# Mutating a nanobody against a glyoxalase/bleomycin resistance protein/dioxygenase

The target was a glyoxalase/bleomycin resistance protein/dioxygenase, or possibly one domain of it.

Target sequence: MNPLHHHDKLQTDIYESLHVIRMPPFHLAFPVHDLEAARRFYSDLLGCPTGRESDQWIDFNLYGHQIVAHVAPRSEKSSTHHVDGEDVPVPHFGLILEWGDWEKLARKLEDAECRFLIKPGIRFKGQAGEQATMFVSDPSGNALEFKAFRSSEDIFAREKP

Starting nanobody, numbered sequentially along the chain: EVQLVESGGGVVQPGGSLRLSCAASGFTIGRHDMYWYRQAAGIERELIASIFSSGNTFYVDSVKGRFTISRDNSENTMYLQMNSLRAEDTGLYYCTAQVNTSPNPYRGDYEDYWGQGTLVTVSS

Modelled complex:
Amino acid sequence: MNPLHHHDKLQTDIYESLHVIRMPPFHLAFPVHDLEAARRFYSDLLGCPTGRESDQWIDFNLYGHQIVAHVAPRSEKSSTHHVDGEDVPVPHFGLILEWGDWEKLARKLEDAECRFLIKPGIRFKGQAGEQATMFVSDPSGNALEFKAFRSSEDIFAREKP
Amino acid sequence: EVQLVESGGGVVQPGGSLRLSCAASGFTIGRHDMYWYRQAAGIERELIASIFSSGNTFYVDSVKGRFTISRDNSENTMYLQMNSLRAEDTGLYYCTAQVNTSPNPYRGDYEDYWGQGTLVTVSS
């Protein structure tokens, strides 16, 4: 084994470690009727740490993404879109989680008796693209979707089951 | 049980003043958007003033500068101070709120609640 060749690879590995490319955080603002209800849902229940706050808004850290609850008057109902035999709320936001994390969150939200727009369930079971999904409503009617796939390569797969 | 009860209506001459009250029970008014509407004979109810959970207020042009909406959180009561009253201000005045009645702190089960109205008559 050539020591200089091994040393050169180690220097490359060190360089790459020092230049870790970070994904830019996603940012989303959404309306809420009550900031303290939002805090109970996003911080106490979902476990999102808070960031900056004011009388009119609260920053929440949703798995490294900044989502911001803004006080606003209660608005019109969400619309839905029929997808794969379900009426899906539009708009909605959320995360694709590791499968085990999804299961833990689903149990936690069920135990808290949250309002599910679509109950936790498995779609395309036993098939390529098998996914877990659930839609939960926050206290102000915002729709959140949490998903998981058996394989991360399915997240952006081009073929439908 | 959520209830809104208006009071303070009556007969007043043009240019006069009245103070309407909306006593709330079954929820805390300071955390909810609340509104005053009025209804003249033969006309649909119209929004006239709002006080939002933030404390911000809104008034329609026909009452701006003459009416003041406020609330007293310690008395759980919303008010409408009406000054410089005019004949066209005659009508039945309602308070209303959108209230989350869910006992579950993670749910929003908002319902619209209305009082029964209090009559304001502006006549010479």

All structures and effects reported here were predicted by computer, and none was measured.

## Round 1: Y110M

The binder with Y110M was predicted to underperform the starting design. In the binder's CDR3 loop, Y110 had rested against target H33 and R74, whereas the methionine variant could not be placed reliably on the target. A flat aromatic ring can lie against histidine and arginine side chains, and a flexible methionine may have been a poor substitute for that surface. Y110 was kept.

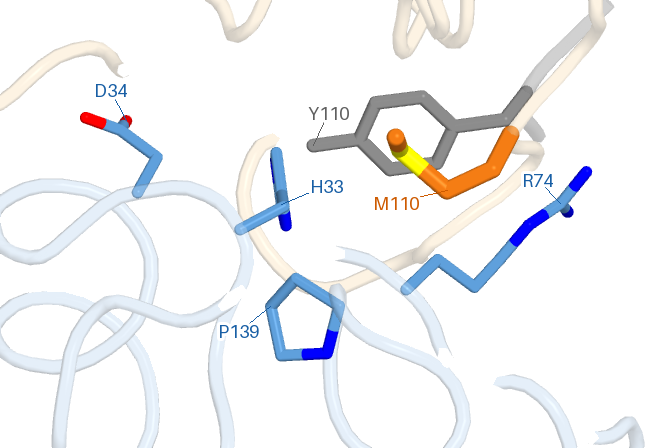
Y110M near target H33, D34, R74 and P139, with the old side chain in gray, the new one in orange and target residues in blue. Throughout, dashed lines are the polar contacts of just the one model drawn; the discussion ignores those that don't recur across predictions.

## Round 2: Q98Y

Incorporating Q98Y greatly boosted predicted affinity over the starting design. The CDR3 glutamine had touched only target R74, while the tyrosine lay against both R74 and H33. Elsewhere, binder D112 gained a salt bridge to target R74, and binder Y110 lost its contact with that arginine.

The broad ring probably covered this patch better than glutamine did, and it may have helped position the arginine for the new charge pair. Q98Y was carried forward.

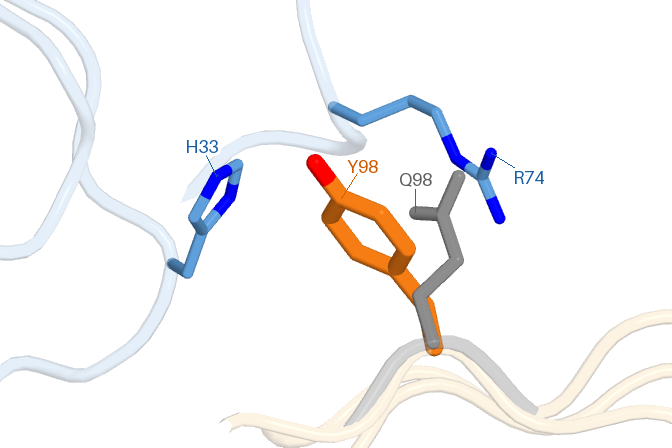
Q98Y beside target H33 and R74.

## Round 3: Y98V

Y98V sharply weakened modelled binding relative to the best design so far. Valine still met target R74 but no longer reached H33, and binder S53 lost its hydrogen bond to the backbone of that histidine. Hydrophobic character alone was apparently not enough, as the position seemed to need a side chain large enough to span the patch. Y98 stayed.

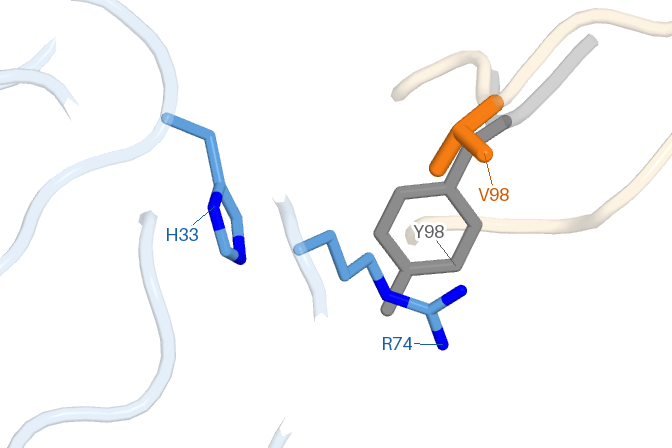
Y98V with target H33 and R74.

## Round 4: Y106T

For the Y106T variant, predicted affinity fell far below that of the best design so far. Binder Y106, in CDR3, had nestled against R40, F41, L45 and A112, all in target helices. With threonine there was no dependable bound arrangement from which to read new contacts. A small polar side chain presumably left much of this largely nonpolar surface uncovered, and the mutation was dropped.

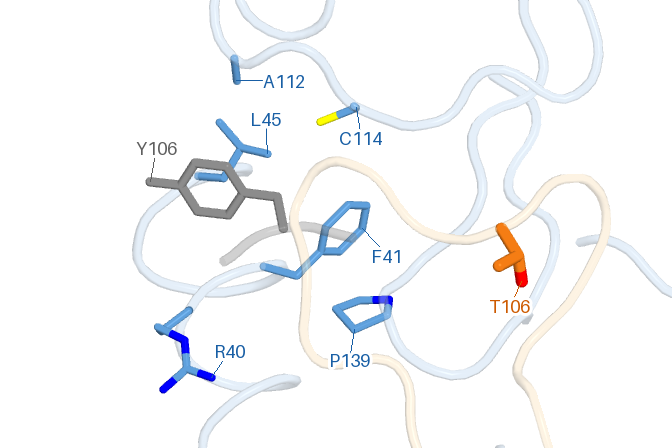
Y106T laid onto the earlier design's pose, with target R40, F41, L45, A112, C114 and P139.

## Round 5: Y106L

The computed expectation was that Y106L weakened binding severely. In place of the tyrosine's defined contacts with target R40, F41, L45 and A112, the leucine variant gave only an uncertain placement. Leucine is larger and more hydrophobic than threonine, so its failure suggested that shape mattered here as well as nonpolar character. The best design so far retained Y106.

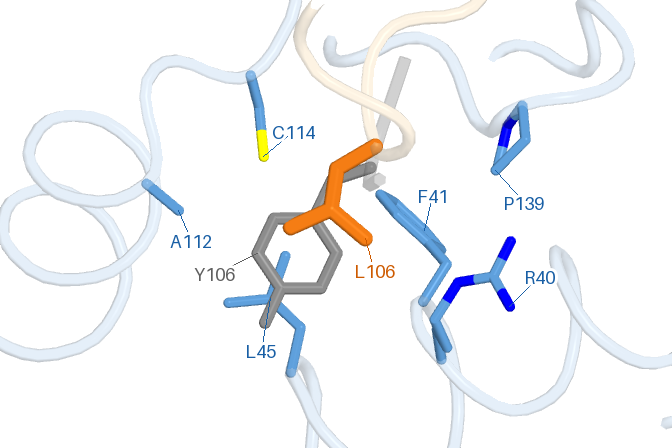
Y106L among target R40, F41, L45, A112, C114 and P139.

## Round 6: Y98D

The binder with Y98D was predicted to underperform the best design so far by a wide margin. An aspartate might in principle have paired with target R74, but the variant settled into no trustworthy position. As with valine, the likely cost was the loss of a ring that covered target H33 and R74 together. A complementary charge on a short side chain did not appear to compensate, so Y98 remained.

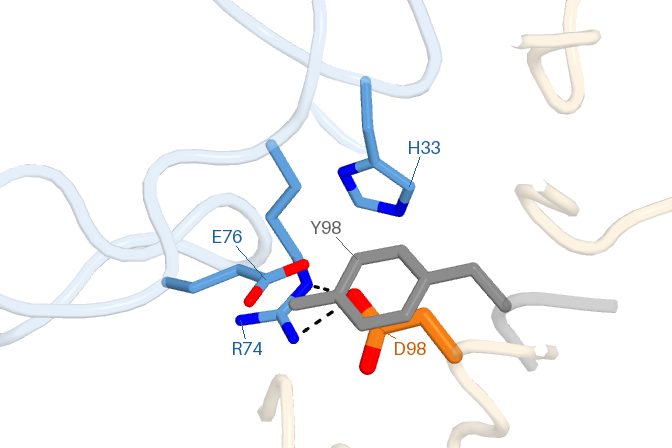
Y98D near target H33, R74 and E76.

## Round 7: D33E

Incorporating D33E boosted predicted affinity. In the binder's CDR1, D33 had only grazed target P73 and R74. Glutamate pressed against P73 and formed a hydrogen bond to the backbone of R74. Binder R31 also gained contact with target D34, as did binder S54 with target Q56.

Because the charge was unchanged, the gain probably came from the reach of the extra methylene group. D33E joined Q98Y in the best design so far.

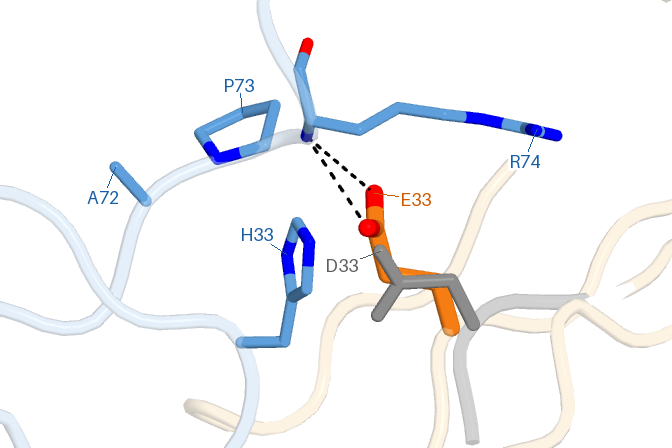
Binder mutation D33E with target H33, A72, P73 and R74.

## Round 8: N100A

N100A greatly weakened predicted binding. Neither asparagine nor alanine at this CDR3 position touched the target consistently, so direct contacts did not explain the result. Farther away, binder R31 lost its contact with target D34, and binder S54 its contact with target Q56. The asparagine may have supported the loop's shape and thus the seating of the whole binder, although this was only an inference. N100 was kept.

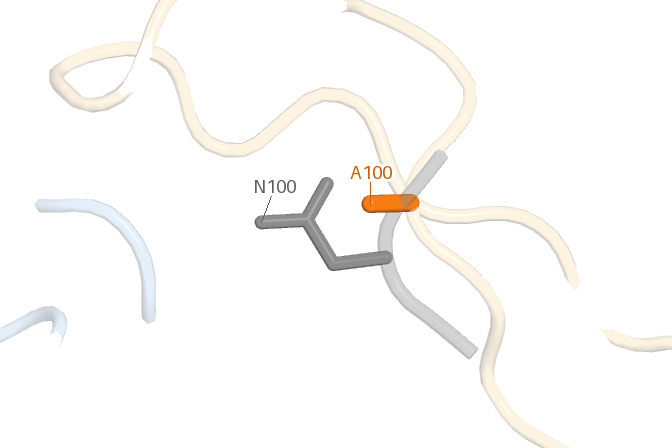
N100A, with no target residue close enough to be drawn.

## Round 9: R31N and E33D

For the variant with R31N and E33D, computed affinity fell steeply relative to the best design so far. In CDR1, R31 had leaned on target D34, which N31 scarcely reached. Returning binder position 33 to aspartate gave up the close fit against target P73 and the hydrogen bond to the R74 backbone. Binder S54 also lost contact with target Q56.

Both mutations shortened a side chain, which pointed to lost reach. Round 7 implied that E33D carried some of the cost, but R31N was not tried alone. Neither was adopted.

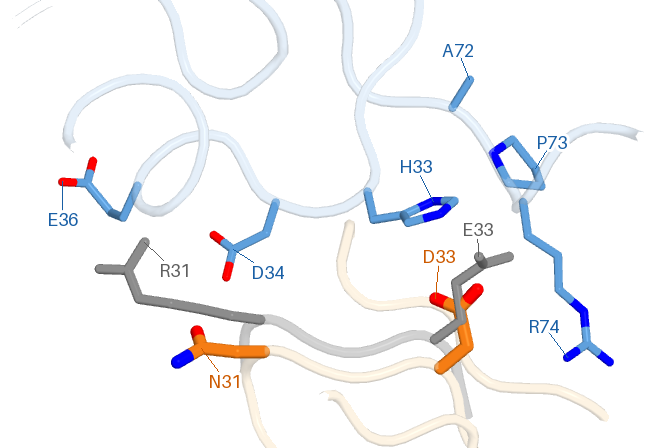
R31N and E33D with target H33, D34, E36, A72, P73 and R74.

## Round 10: S54R

The prediction was that S54R weakened binding considerably. The CDR2 serine had sat against target Q56 and V71. Arginine instead contacted target L35 and D55, formed a salt bridge with E36 and hydrogen-bonded to the backbone of the target's own S54. It also came close to the like charge of target R39.

Meanwhile, binder R31 lost contact with target D34, and binder Y35 lost its hydrogen bond to target R74. Charge repulsion and the disturbance of existing contacts plausibly outweighed the new salt bridge. The serine stayed.

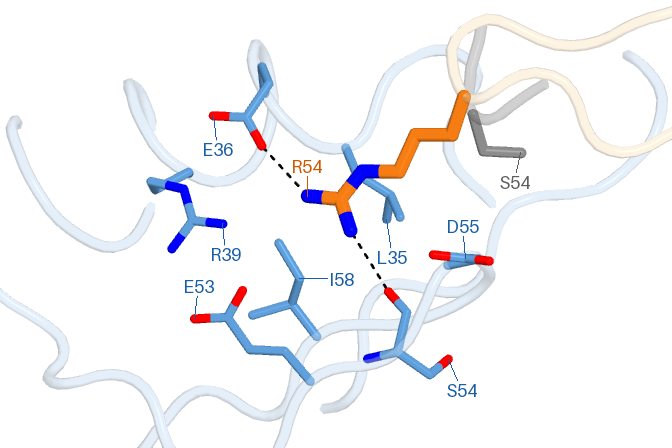
S54R with the old binder laid onto the new pose, showing target L35, E36, R39, S54 and D55 among the nearby residues.

## Round 11: Y110M

The binder with Y110M, now alongside Q98Y and D33E, was predicted to fall far short of the best design so far. This time methionine had a defined position and touched target H33, just as tyrosine had, so the contact partners did not account for the loss. One possible reading was that a ring met the histidine more favorably than a flexible chain could. The mutation was again discarded.

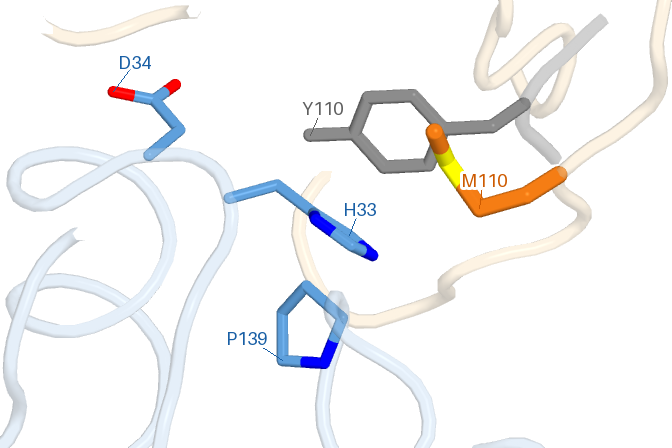
Y110M beside target H33, D34 and P139.

## Round 12: G108L

Incorporating G108L reduced predicted affinity drastically. The CDR3 glycine had only brushed target P139, and with leucine the binder's position became uncertain. There may have been no room for a bulky side chain, or the loop may have needed backbone angles that glycine adopts most easily. G108 was retained.

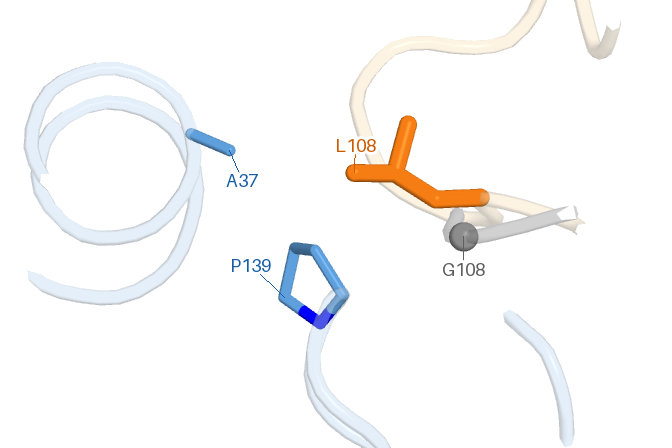
G108L near target A37 and P139.

## Round 13: F52V and Y106I

F52V and Y106I together improved modelled binding. In CDR2, F52 had contacted target P73, while the smaller valine met both V71 and P73. In CDR3, isoleucine kept the tyrosine's contacts with target R40, F41 and A112 but traded L45 for C114.

Binder R31 gained a salt bridge to target D34, and binder F58 came against target P73, while binder N104 lost its hydrogen bond to the backbone of target E113. This round alone could not assign the gain to either mutation. Both were carried forward.

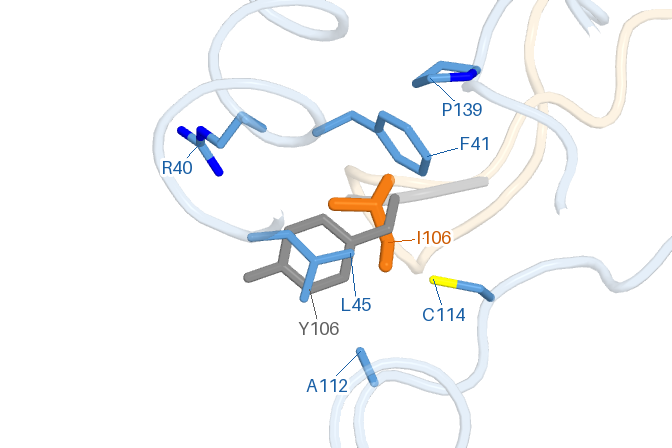
Y106I among target R40, F41, L45, A112, C114 and P139.

## Round 14: Y110Q

For the Y110Q variant, predicted affinity dropped far below that of the best design so far. Tyrosine had lain against target H33, but no reliable complex emerged with glutamine. Polar glutamine and nonpolar methionine had now both fared poorly, which supported the inference that this position favored a ring. Y110 stayed.

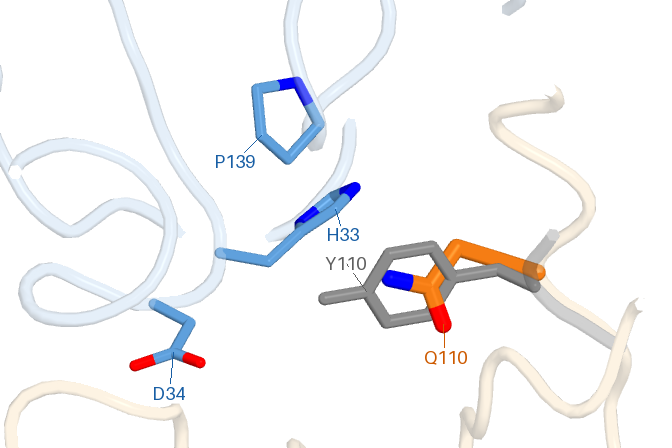
Y110Q laid onto the earlier design's pose, with target H33, D34 and P139.

## Round 15: R31H

R31H was expected to weaken binding. Binder R31 had contacted target D34 and E36 and formed a salt bridge with D34. Histidine still touched D34 and hydrogen-bonded to it, but the salt bridge and the E36 contact were gone. This acidic patch probably suited a long, positively charged side chain better than a shorter, mostly neutral one. R31 was kept.

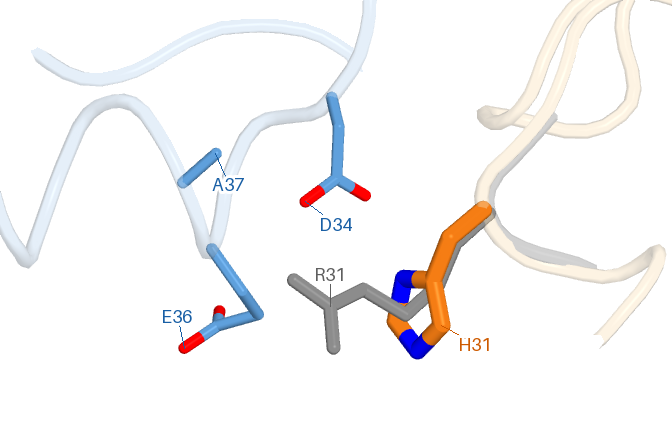
R31H beside target D34, E36 and A37.

## Round 16: I106Y

The binder with I106Y was predicted to outbind the best design so far. The restored tyrosine regained target L45 in place of C114 and kept R40, F41 and A112. Binder N104 also recovered its hydrogen bond to the backbone of target E113. The longer aromatic side chain seemed to fit this helical surface better, and it was adopted.

The resulting design differed from that of round 7 only by F52V. This isolated the valine as beneficial and suggested that round 13 had succeeded in spite of Y106I.

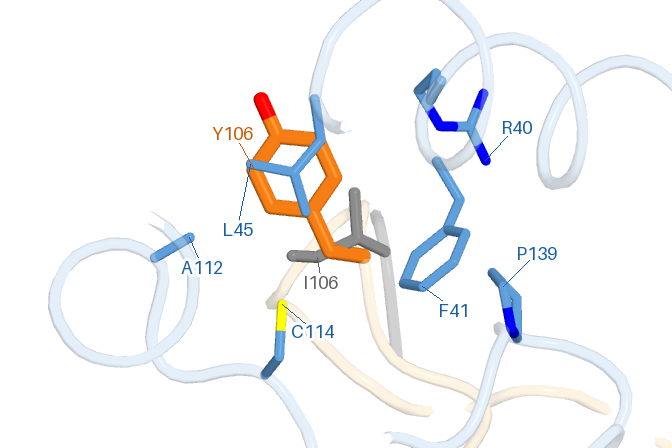
I106Y among target R40, F41, L45, A112, C114 and P139.

## Round 17: T28S

Incorporating T28S left predicted affinity about the same. Neither threonine nor serine at this CDR1 position made lasting contact with the target, so the loss of a methyl group probably mattered little. The best design so far kept T28.

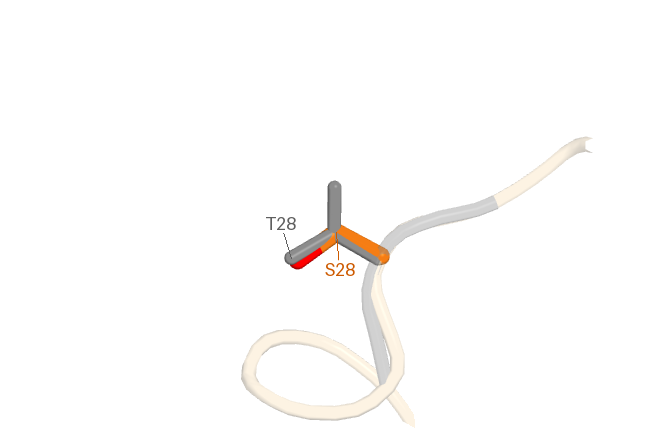
T28S, with no target residue near enough to be shown.

## The final design

The best design overall came from round 16 and carried D33E, F52V and Q98Y. It was predicted to bind far better than the starting nanobody, and its interface was modelled with confidence.

Final sequence: EVQLVESGGGVVQPGGSLRLSCAASGFTIGRHEMYWYRQAAGIERELIASIVSSGNTFYVDSVKGRFTISRDNSENTMYLQMNSLRAEDTGLYYCTAYVNTSPNPYRGDYEDYWGQGTLVTVSS

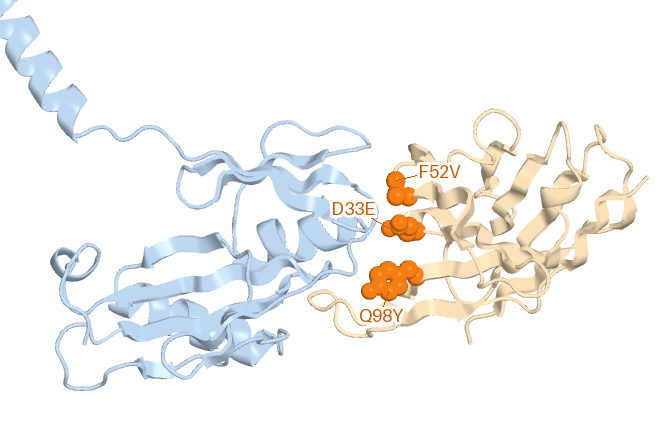
The whole final complex, with the target in pale blue, the binder in pale orange and the side chains that differ from the start as orange spheres.

## What this target wants from a binder

The predictions favored tyrosine at three CDR3 positions. Binder Y98 spanned target H33 and R74, binder Y110 also met H33, and binder Y106 covered the helical patch of target R40, F41, L45 and A112.

Around target V71, P73 and R74, fit appeared to count for more than bulk, with the longer glutamate preferred at binder position 33 and the smaller valine at 52. Arginine was favored at binder position 31, opposite target D34 and E36. In supporting contacts that were not tested by mutation, binder Y35 and D112 held target R74, and binder N104 and R107 hydrogen-bonded to the backbone of target E113.

The predictions argued against replacing those three tyrosines with the nonaromatic residues tried, shortening binder residues 31 and 33, or putting a bulky side chain in place of binder S54 or G108, even where a new salt bridge resulted. They also favored keeping binder N100, although it had no steady contact with the target.